Mutating a nanobody against a Streptomyces helicase associated domain protein

Our target was a helicase associated domain protein from Streptomyces, possibly just one domain of it.

Target sequence: RLSKLGVQCDQAPPPAPAAARAAKAQAAFQRGLAALTQWVEKEGDRLVPRGAVVEVEVEVDGETEPAPVRLGVWMSNTKSRRDRLTAEQLDALRHLGMEWA

Starting nanobody sequence: EVQLVESGGGVVQPGGSLRLSCAASGFAVDRSTMSWVRQAPGKGPEWVSSINGRGGIILYADSVKGRFTISRDNSKNTLYLQMNSLRPEDTALYYCAKEQIRRGSTDIYSSQGTLVTVSS

Co-folded model of the target and the binder:
């Protein structure tokens, strides 16, 4: 019995990479912010249309590829769930011009 | 093959500082959002900080903002976490993590972790 985390008496088997779950939601938010940042830099102070899609450069299977982000949908969903955002997440959105943050 | 190798953990007194490093290889590091996550003994995992591939978007958990600084050096494919003003509640196993995007799925690949102990 070994262990990635050291030895503990009477412990359950080591958990799946617990770090992966905690990071996943934040990575998705980071990707939405990247798309919004690109939009604001390219379009200025304009509103994000409901159908806006922005291609963000990401790593896919070891290579860099453009990946579409449905920014309009992401913005709508994020606004609807703003009560669940952290202060840091709201500050990032406000700095990008989202008045509802 | 993807590798994340972290270092810099250890024992430090409250108020002290440590700098964690995570050497990354086997993927397009400059296009990957990377994160630090920690897990204290007996607790669930806690996201600490994230930085996007280009380094322009940085977020921190409220519990560490103002004390911790995430950074990356893409010329060395290395992610850093500078931890200042350490407190006993910062004691945890610290992991670096990258998003793992594949066709049809997005997951997170994480390192094995380095232990940080803050005690007098």
């Amino acid at each position: 019995r070994l262990s990635k985390l050291g030895v503990q008496c009477d412990q359950a088997p080591p958990p799946a990479p617990a770090a992966a779950r905690a990071a996943k939601a934040q990575a998705a938010f980071q990707r939405g912010l990247a798309a919004l940042t690109q939009w604001v830099e390219k379009e200025g102070d304009r509103l994000v249309p409901r159908g806006a899609v922005v291609e963000v450069e990401v790593e896919v299977d070891g290579e860099t590829e453009p990946a579409p982000v449905r920014l309009g949908v992401w913005m709508s969903n994020t606004k609807s769930r703003r009560d669940r955002l952290t202060a840091e997440q709201l500050d990032a959105l406000r700095h990008l011009g989202m008045e509802w943050a | 093959e993807v590798q994340l190798v972290e270092s810099g953990g250890g024992v430090v007194q409250p108020g002290g500082s440590l700098r964690l490093s995570c050497a990354a290889s086997g993927f397009a590091v400059d296009r990957s959002t990377m994160s630090w996550v920690r897990q204290a003994p007996g607790k669930g995992p806690e996201w600490v900080s994230s930085i996007n591939g280009r380094g322009g978007i940085i977020l921190y958990a409220d519990s560490v903002k103002g004390r911790f600084t995430i950074s990356r050096d893409n010329s060395k494919n290395t992610l850093y976490l500078q931890m200042n003003s350490l407190r006993p509640e910062d004691t945890a196993l610290y992991y670096c993590a990258k998003e793992q995007i594949r066709r049809g799925s997005t997951d997170i690949y994480s390192s094995q972790g380095t232990l940080v102990t803050v005690s007098s």

Every structure and binding outcome here was predicted by computer, and none was measured.

Variant 1. The predicted effect of I57H was weaker binding than the starting design, our first baseline. The binder's Ile57 had rested against target Leu33 and Ala34, with a backbone hydrogen bond to Gln30. With histidine, the binder could not be placed reliably; perhaps a polar ring suited that nonpolar patch poorly.

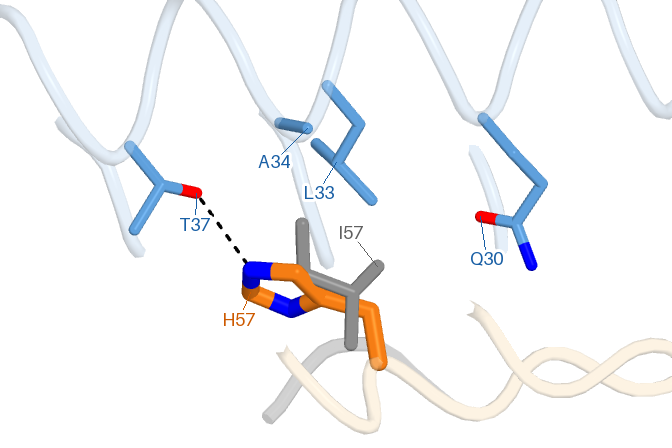
I57H beside target Gln30, Leu33 and Ala34, with the old side chain gray, the new one orange and target residues blue. Throughout, dashed lines are the polar contacts of just the one model drawn; the text follows the consensus of the predictions, so the two can differ.

Variant 2. After I57L and L59I, the binder was expected to bind far more loosely. Its Leu59 had lain against target Phe29, Leu33 and Glu88, next to the patch Ile57 covered, and now no dependable complex emerged. Both mutations only moved a branch point, which suggests that shape mattered at one or both positions.

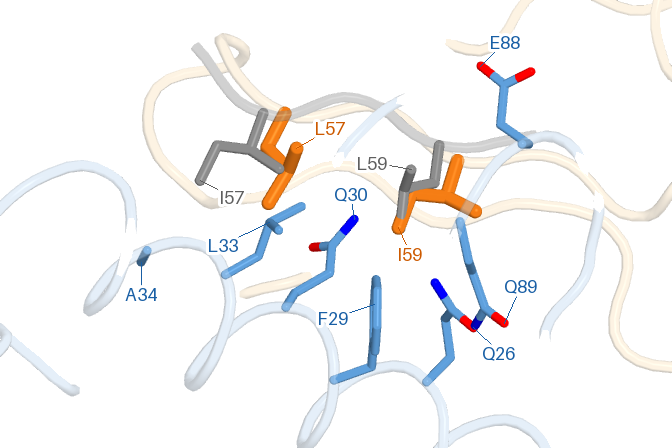
I57L and L59I near target Phe29, Gln30, Leu33, Ala34 and Glu88.

Variant 3. S32A and G55Y on the binder: predicted binding went sharply up, giving us a new baseline. Position 32 only grazed target Glu59 either way. Gly55 had lacked a steady partner, whereas Tyr55 reached target Ala34, Thr37 and Gln38. Binder Ser50 and Thr106 gained hydrogen bonds to target Gln30 and Arg31, respectively, while the binder's Ala28 and Arg31 lost contacts. The ring plausibly helped by covering more surface, though neither mutation was tested alone.

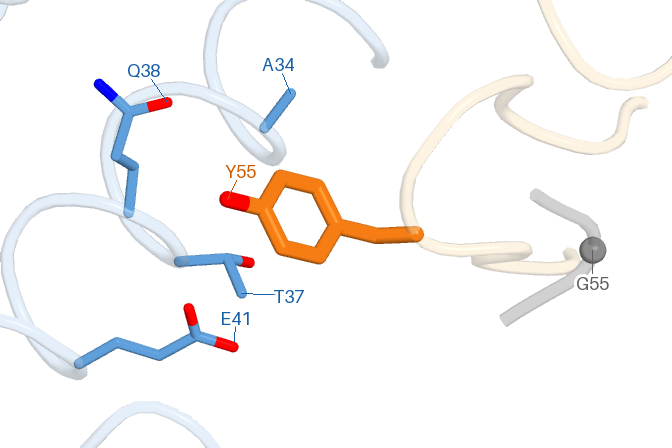
G55Y near target Ala34, Thr37 and Gln38, with the old binder laid onto the new pose.

Variant 4. When F27V and R54K were introduced into the baseline, predicted binding declined. Val27 still met target Glu59, and Lys54, like the arginine, only brushed target Glu57. Nearby, binder Arg31 traded its contact with target Glu59 for a hydrogen bond to Thr64, and binder Thr106 lost its bond to target Arg31. The cost may therefore have been indirect.

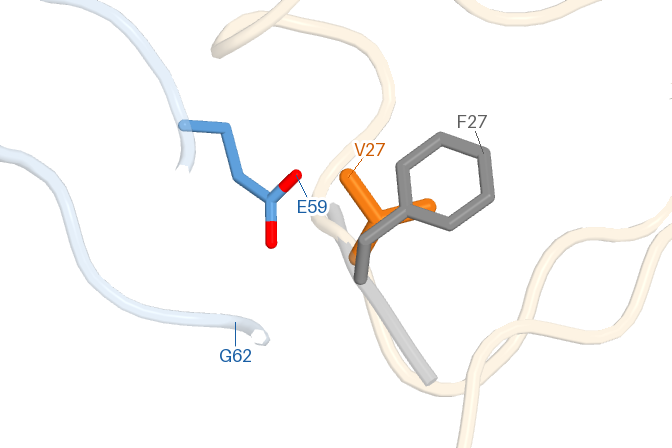
F27V beside target Glu59 and Gly62.

Variant 5. The predicted effect of I57Y with E99L was much weaker binding. The binder's Glu99 had touched target Ala27 and formed a salt bridge with target Arg31, which leucine cannot do. Tyrosine, meanwhile, put a bulky ring where isoleucine had met target Leu33. Either could explain why no convincing pose appeared.

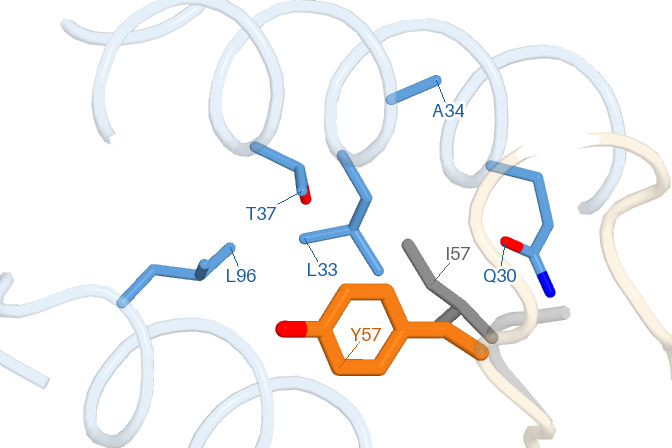
I57Y near target Gln30, Leu33 and Ala34, with the variant laid onto the earlier design's pose.

Variant 6. After Y109D, the binder was expected to bind about as before, so the baseline stood. Neither tyrosine nor aspartate engaged the target consistently. Elsewhere, binder Gln100 gained a hydrogen bond to target Asp61, and binder Thr106 settled against target Lys24, without evident benefit.

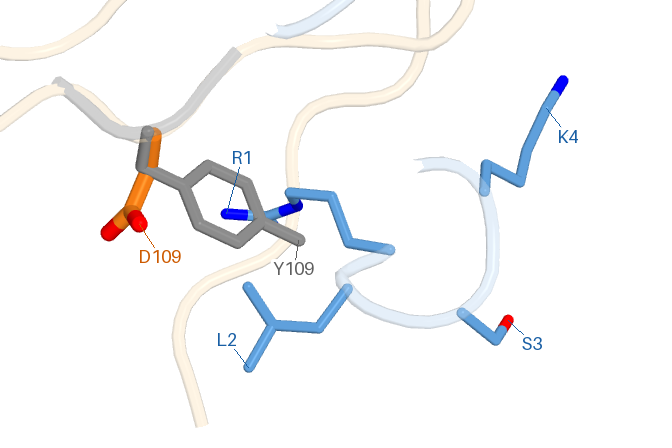
Y109D with target Arg1, Leu2, Ser3 and Lys4.

Variant 7. F27A and N52I on the binder: predicted binding fell far below the baseline. Phe27 had leaned on target Glu59, while Asn52 had skimmed target Gln30 and Ala34. Losing the ring, or replacing a polar amide with a branched hydrocarbon, might have hurt, but there was no trustworthy structure to tell us.

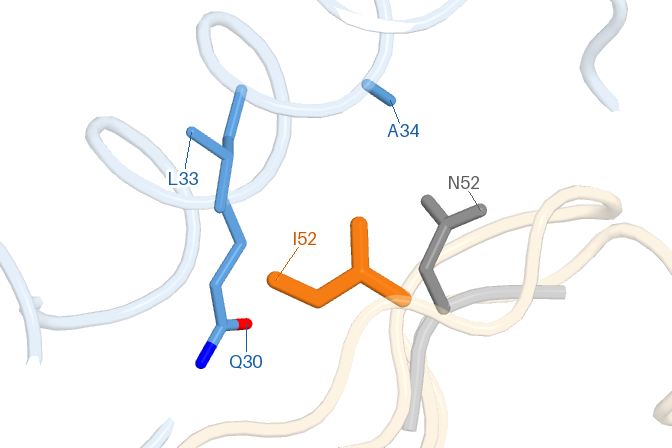
N52I beside target Gln30, Leu33 and Ala34.

Variant 8. When R31K and R54V were introduced, predicted binding improved, and both joined the baseline. Binder Lys31 kept the contact with target Glu59 and added Thr64. Val54 sat against target Glu57, which arginine had scarcely reached, though binder Thr106 lost its bond to target Arg31. Along this acidic strand, close fit may have mattered more than an extra positive charge.

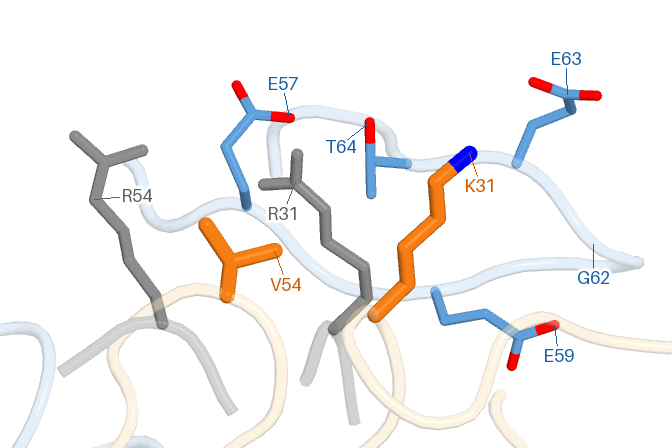
R31K and R54V near target Glu57, Glu59 and Thr64.

Variant 9. The predicted effect of K31G and Y55G was far weaker binding. Tyr55 had by now covered target Ala34, Gln38 and Val56 and hydrogen-bonded to the backbone of Glu57; glycine kept none of that. Gly31 exchanged lysine's contacts for a bond between its backbone and that of target Glu59. Binder Asn52 gained hydrogen bonds to target Gln30, apparently too little to make up for the missing side chains.

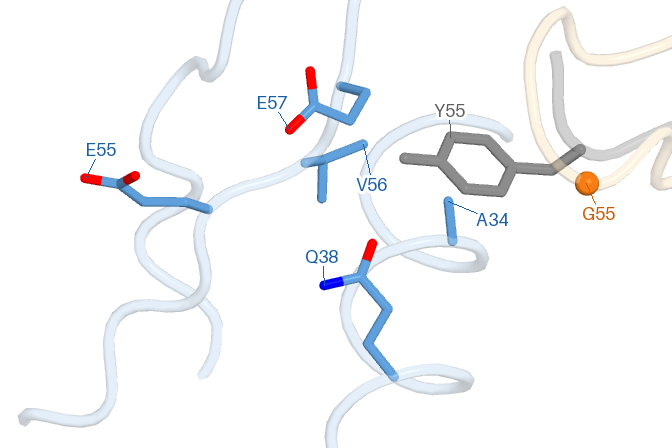
Y55G near target Ala34, Gln38, Val56 and Glu57.

Variant 10. After K31H and T33S, the binder was expected to bind much as before, and neither was kept. Histidine preserved lysine's contacts with target Glu59 and Thr64. Thr33 had met target Ala27 and Gln30, whereas serine only grazed Ala27. Binder Val54 also left target Glu57, but binder Asn52 closed against Gln30, perhaps compensating.

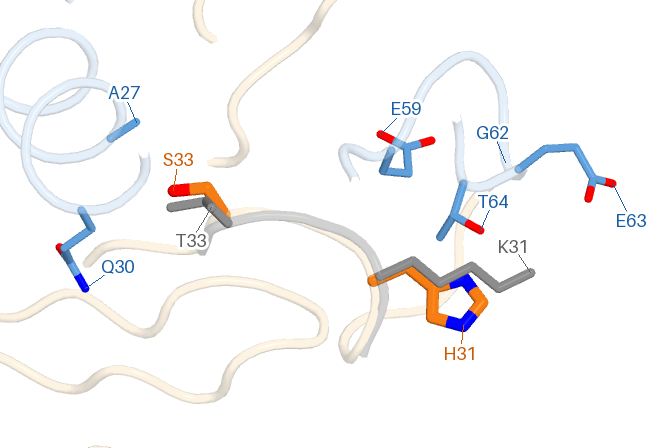
K31H and T33S with target Ala27, Gln30, Glu59 and Thr64.

Variant 11. T106Q on the binder: predicted binding stayed roughly flat, leaving the baseline unchanged. Threonine had used its backbone to hydrogen-bond to target Lys24; glutamine bonded to that lysine's backbone and lay against the residue. Binder Asn52 again met target Gln30. So added contacts did not guarantee a gain.

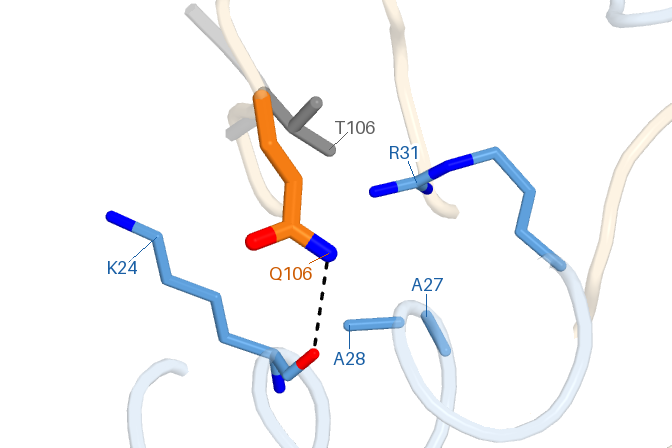
T106Q near target Lys24, Ala27 and Arg31.

Variant 12. When I57P and L59D were introduced, predicted binding declined steeply, and the pose became uncertain. Ile57's backbone had hydrogen-bonded to target Gln30, and proline both constrains the backbone and lacks its amide hydrogen. Aspartate brought a negative charge where leucine had touched target Phe29, Gln30, Leu33 and the acidic Glu88. Either mutation could have been responsible.

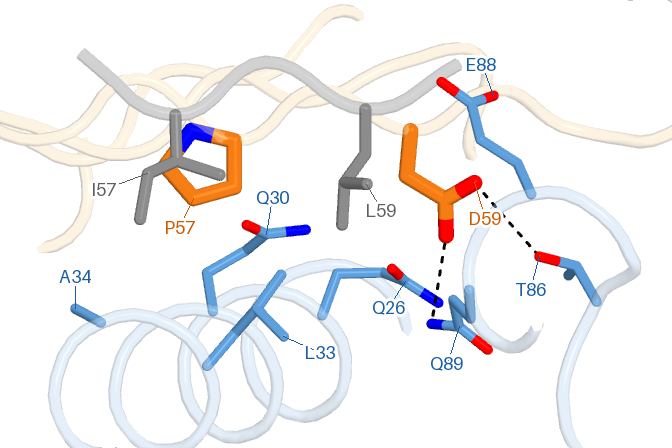
I57P and L59D near target Gln30, Leu33, Ala34 and Glu88.

Variant 13. The predicted effect of K31H with I108L was weaker binding. His31 retained target Glu59 but lost Thr64, while Leu108 met the same target residues as isoleucine: Ala20, Ala23 and Lys24. Since K31H had been tolerated alongside T33S, we might suspect leucine's shape against this helix, but the contacts did not settle it.

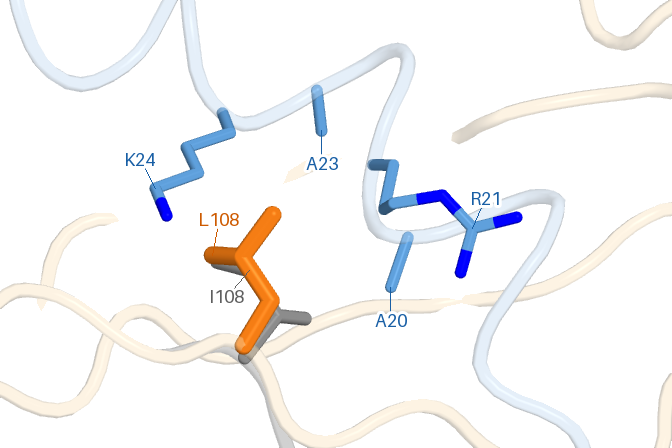
I108L beside target Ala20, Ala23 and Lys24.

Variant 14. After S50D, the binder was predicted to bind tighter, and this became the baseline. Aspartate lost serine's backbone hydrogen bond to target Gln30 but kept the side-chain bond and close contact. Binder Ile57 now also rested on Gln30, and binder Thr106 regained its bond to target Arg31. A carboxylate may simply have been a better acceptor for the glutamine's amide.

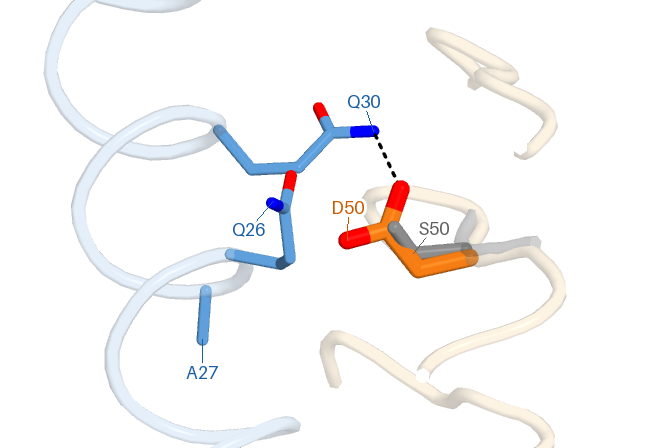
S50D beside target Gln26, Ala27 and Gln30.

Variant 15. I57M on the binder: predicted binding was about level with the baseline, which stayed. Methionine preserved the backbone bond to target Gln30 and lay on Leu33 and Ala34. Binder Asp62 picked up target Thr86 and Ala87, while binder Leu59 lost target Gln30 and Leu33, and Thr106 lost its bond to target Arg31. Gains and losses may have cancelled.

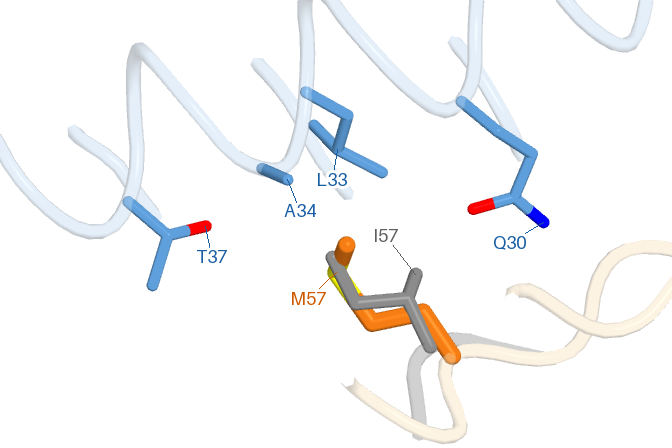
I57M near target Gln30, Leu33 and Ala34.

Variant 16. When I57T was introduced into the baseline, predicted binding improved, and the mutation was kept. Threonine held the backbone bond to target Gln30 but gave up isoleucine's packing against Gln30 and Leu33. Binder Asn52 reached target Gln30, and binder Asp62 reached target Thr86 and Ala87. Methionine had brought those gains too, so contacts alone did not explain the result; perhaps a smaller side chain fitted more easily.

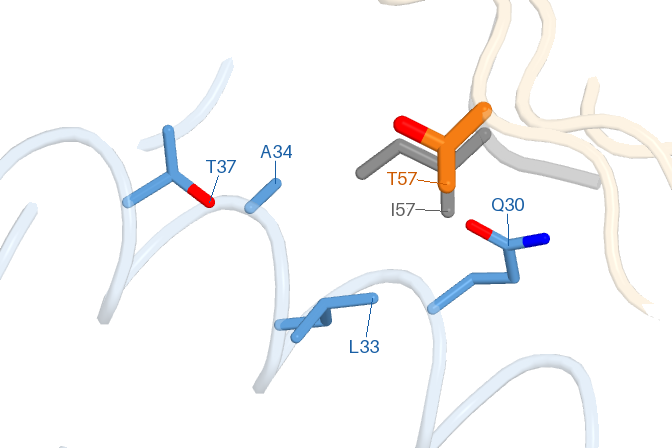
I57T near target Gln30, Leu33 and Ala34.

That left us with the best design, which carried R31K, S32A, S50D, R54V, G55Y and I57T. It was predicted to bind far better than the start, with a confidently modelled interface.

Final sequence: EVQLVESGGGVVQPGGSLRLSCAASGFAVDKATMSWVRQAPGKGPEWVSDINGVYGTILYADSVKGRFTISRDNSKNTLYLQMNSLRPEDTALYYCAKEQIRRGSTDIYSSQGTLVTVSS

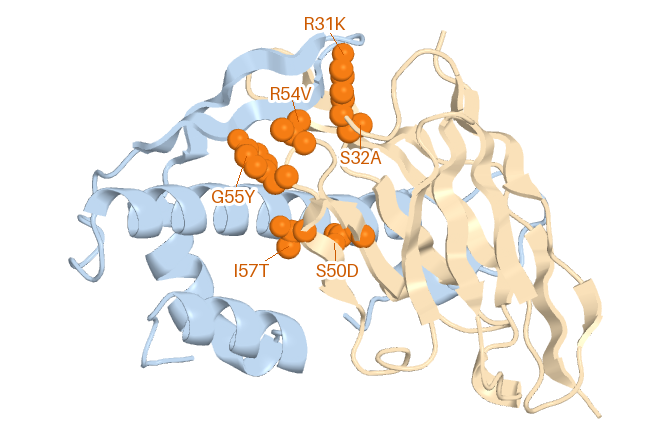
The whole final complex, with the target pale blue, the binder pale orange and side chains that differ from the start as orange spheres.

So what did this target want? Around its Gln30, the predictions favored compact polar residues on the binder: Asp50, Asn52 and Thr57, the last hydrogen-bonding through its backbone. Near target Glu57 and Glu59, they favored binder Tyr55, Val54 and Lys31, although each arrived in a paired mutation. The tyrosine spanned the gap from that strand to the helix at target Ala34.

The favored design also kept nonpolar Val37, Pro45 and Ile108 against the target's alanine-rich helix, Trp47 against target Gln26, Leu59 against target Phe29, and Ile101 against target Val58 and Val60. Salt bridges joined binder Lys65, Lys98 and Glu99 to target Glu88, Glu59 and Arg31, respectively, though none was tested in isolation.

As for what to avoid, the predictions went against histidine at binder position 57. With the blame less certain, they also went against pairs that put leucine, tyrosine or proline there, or that replaced the binder's Phe27, Asn52, Tyr55, Leu59, Glu99 or Ile108.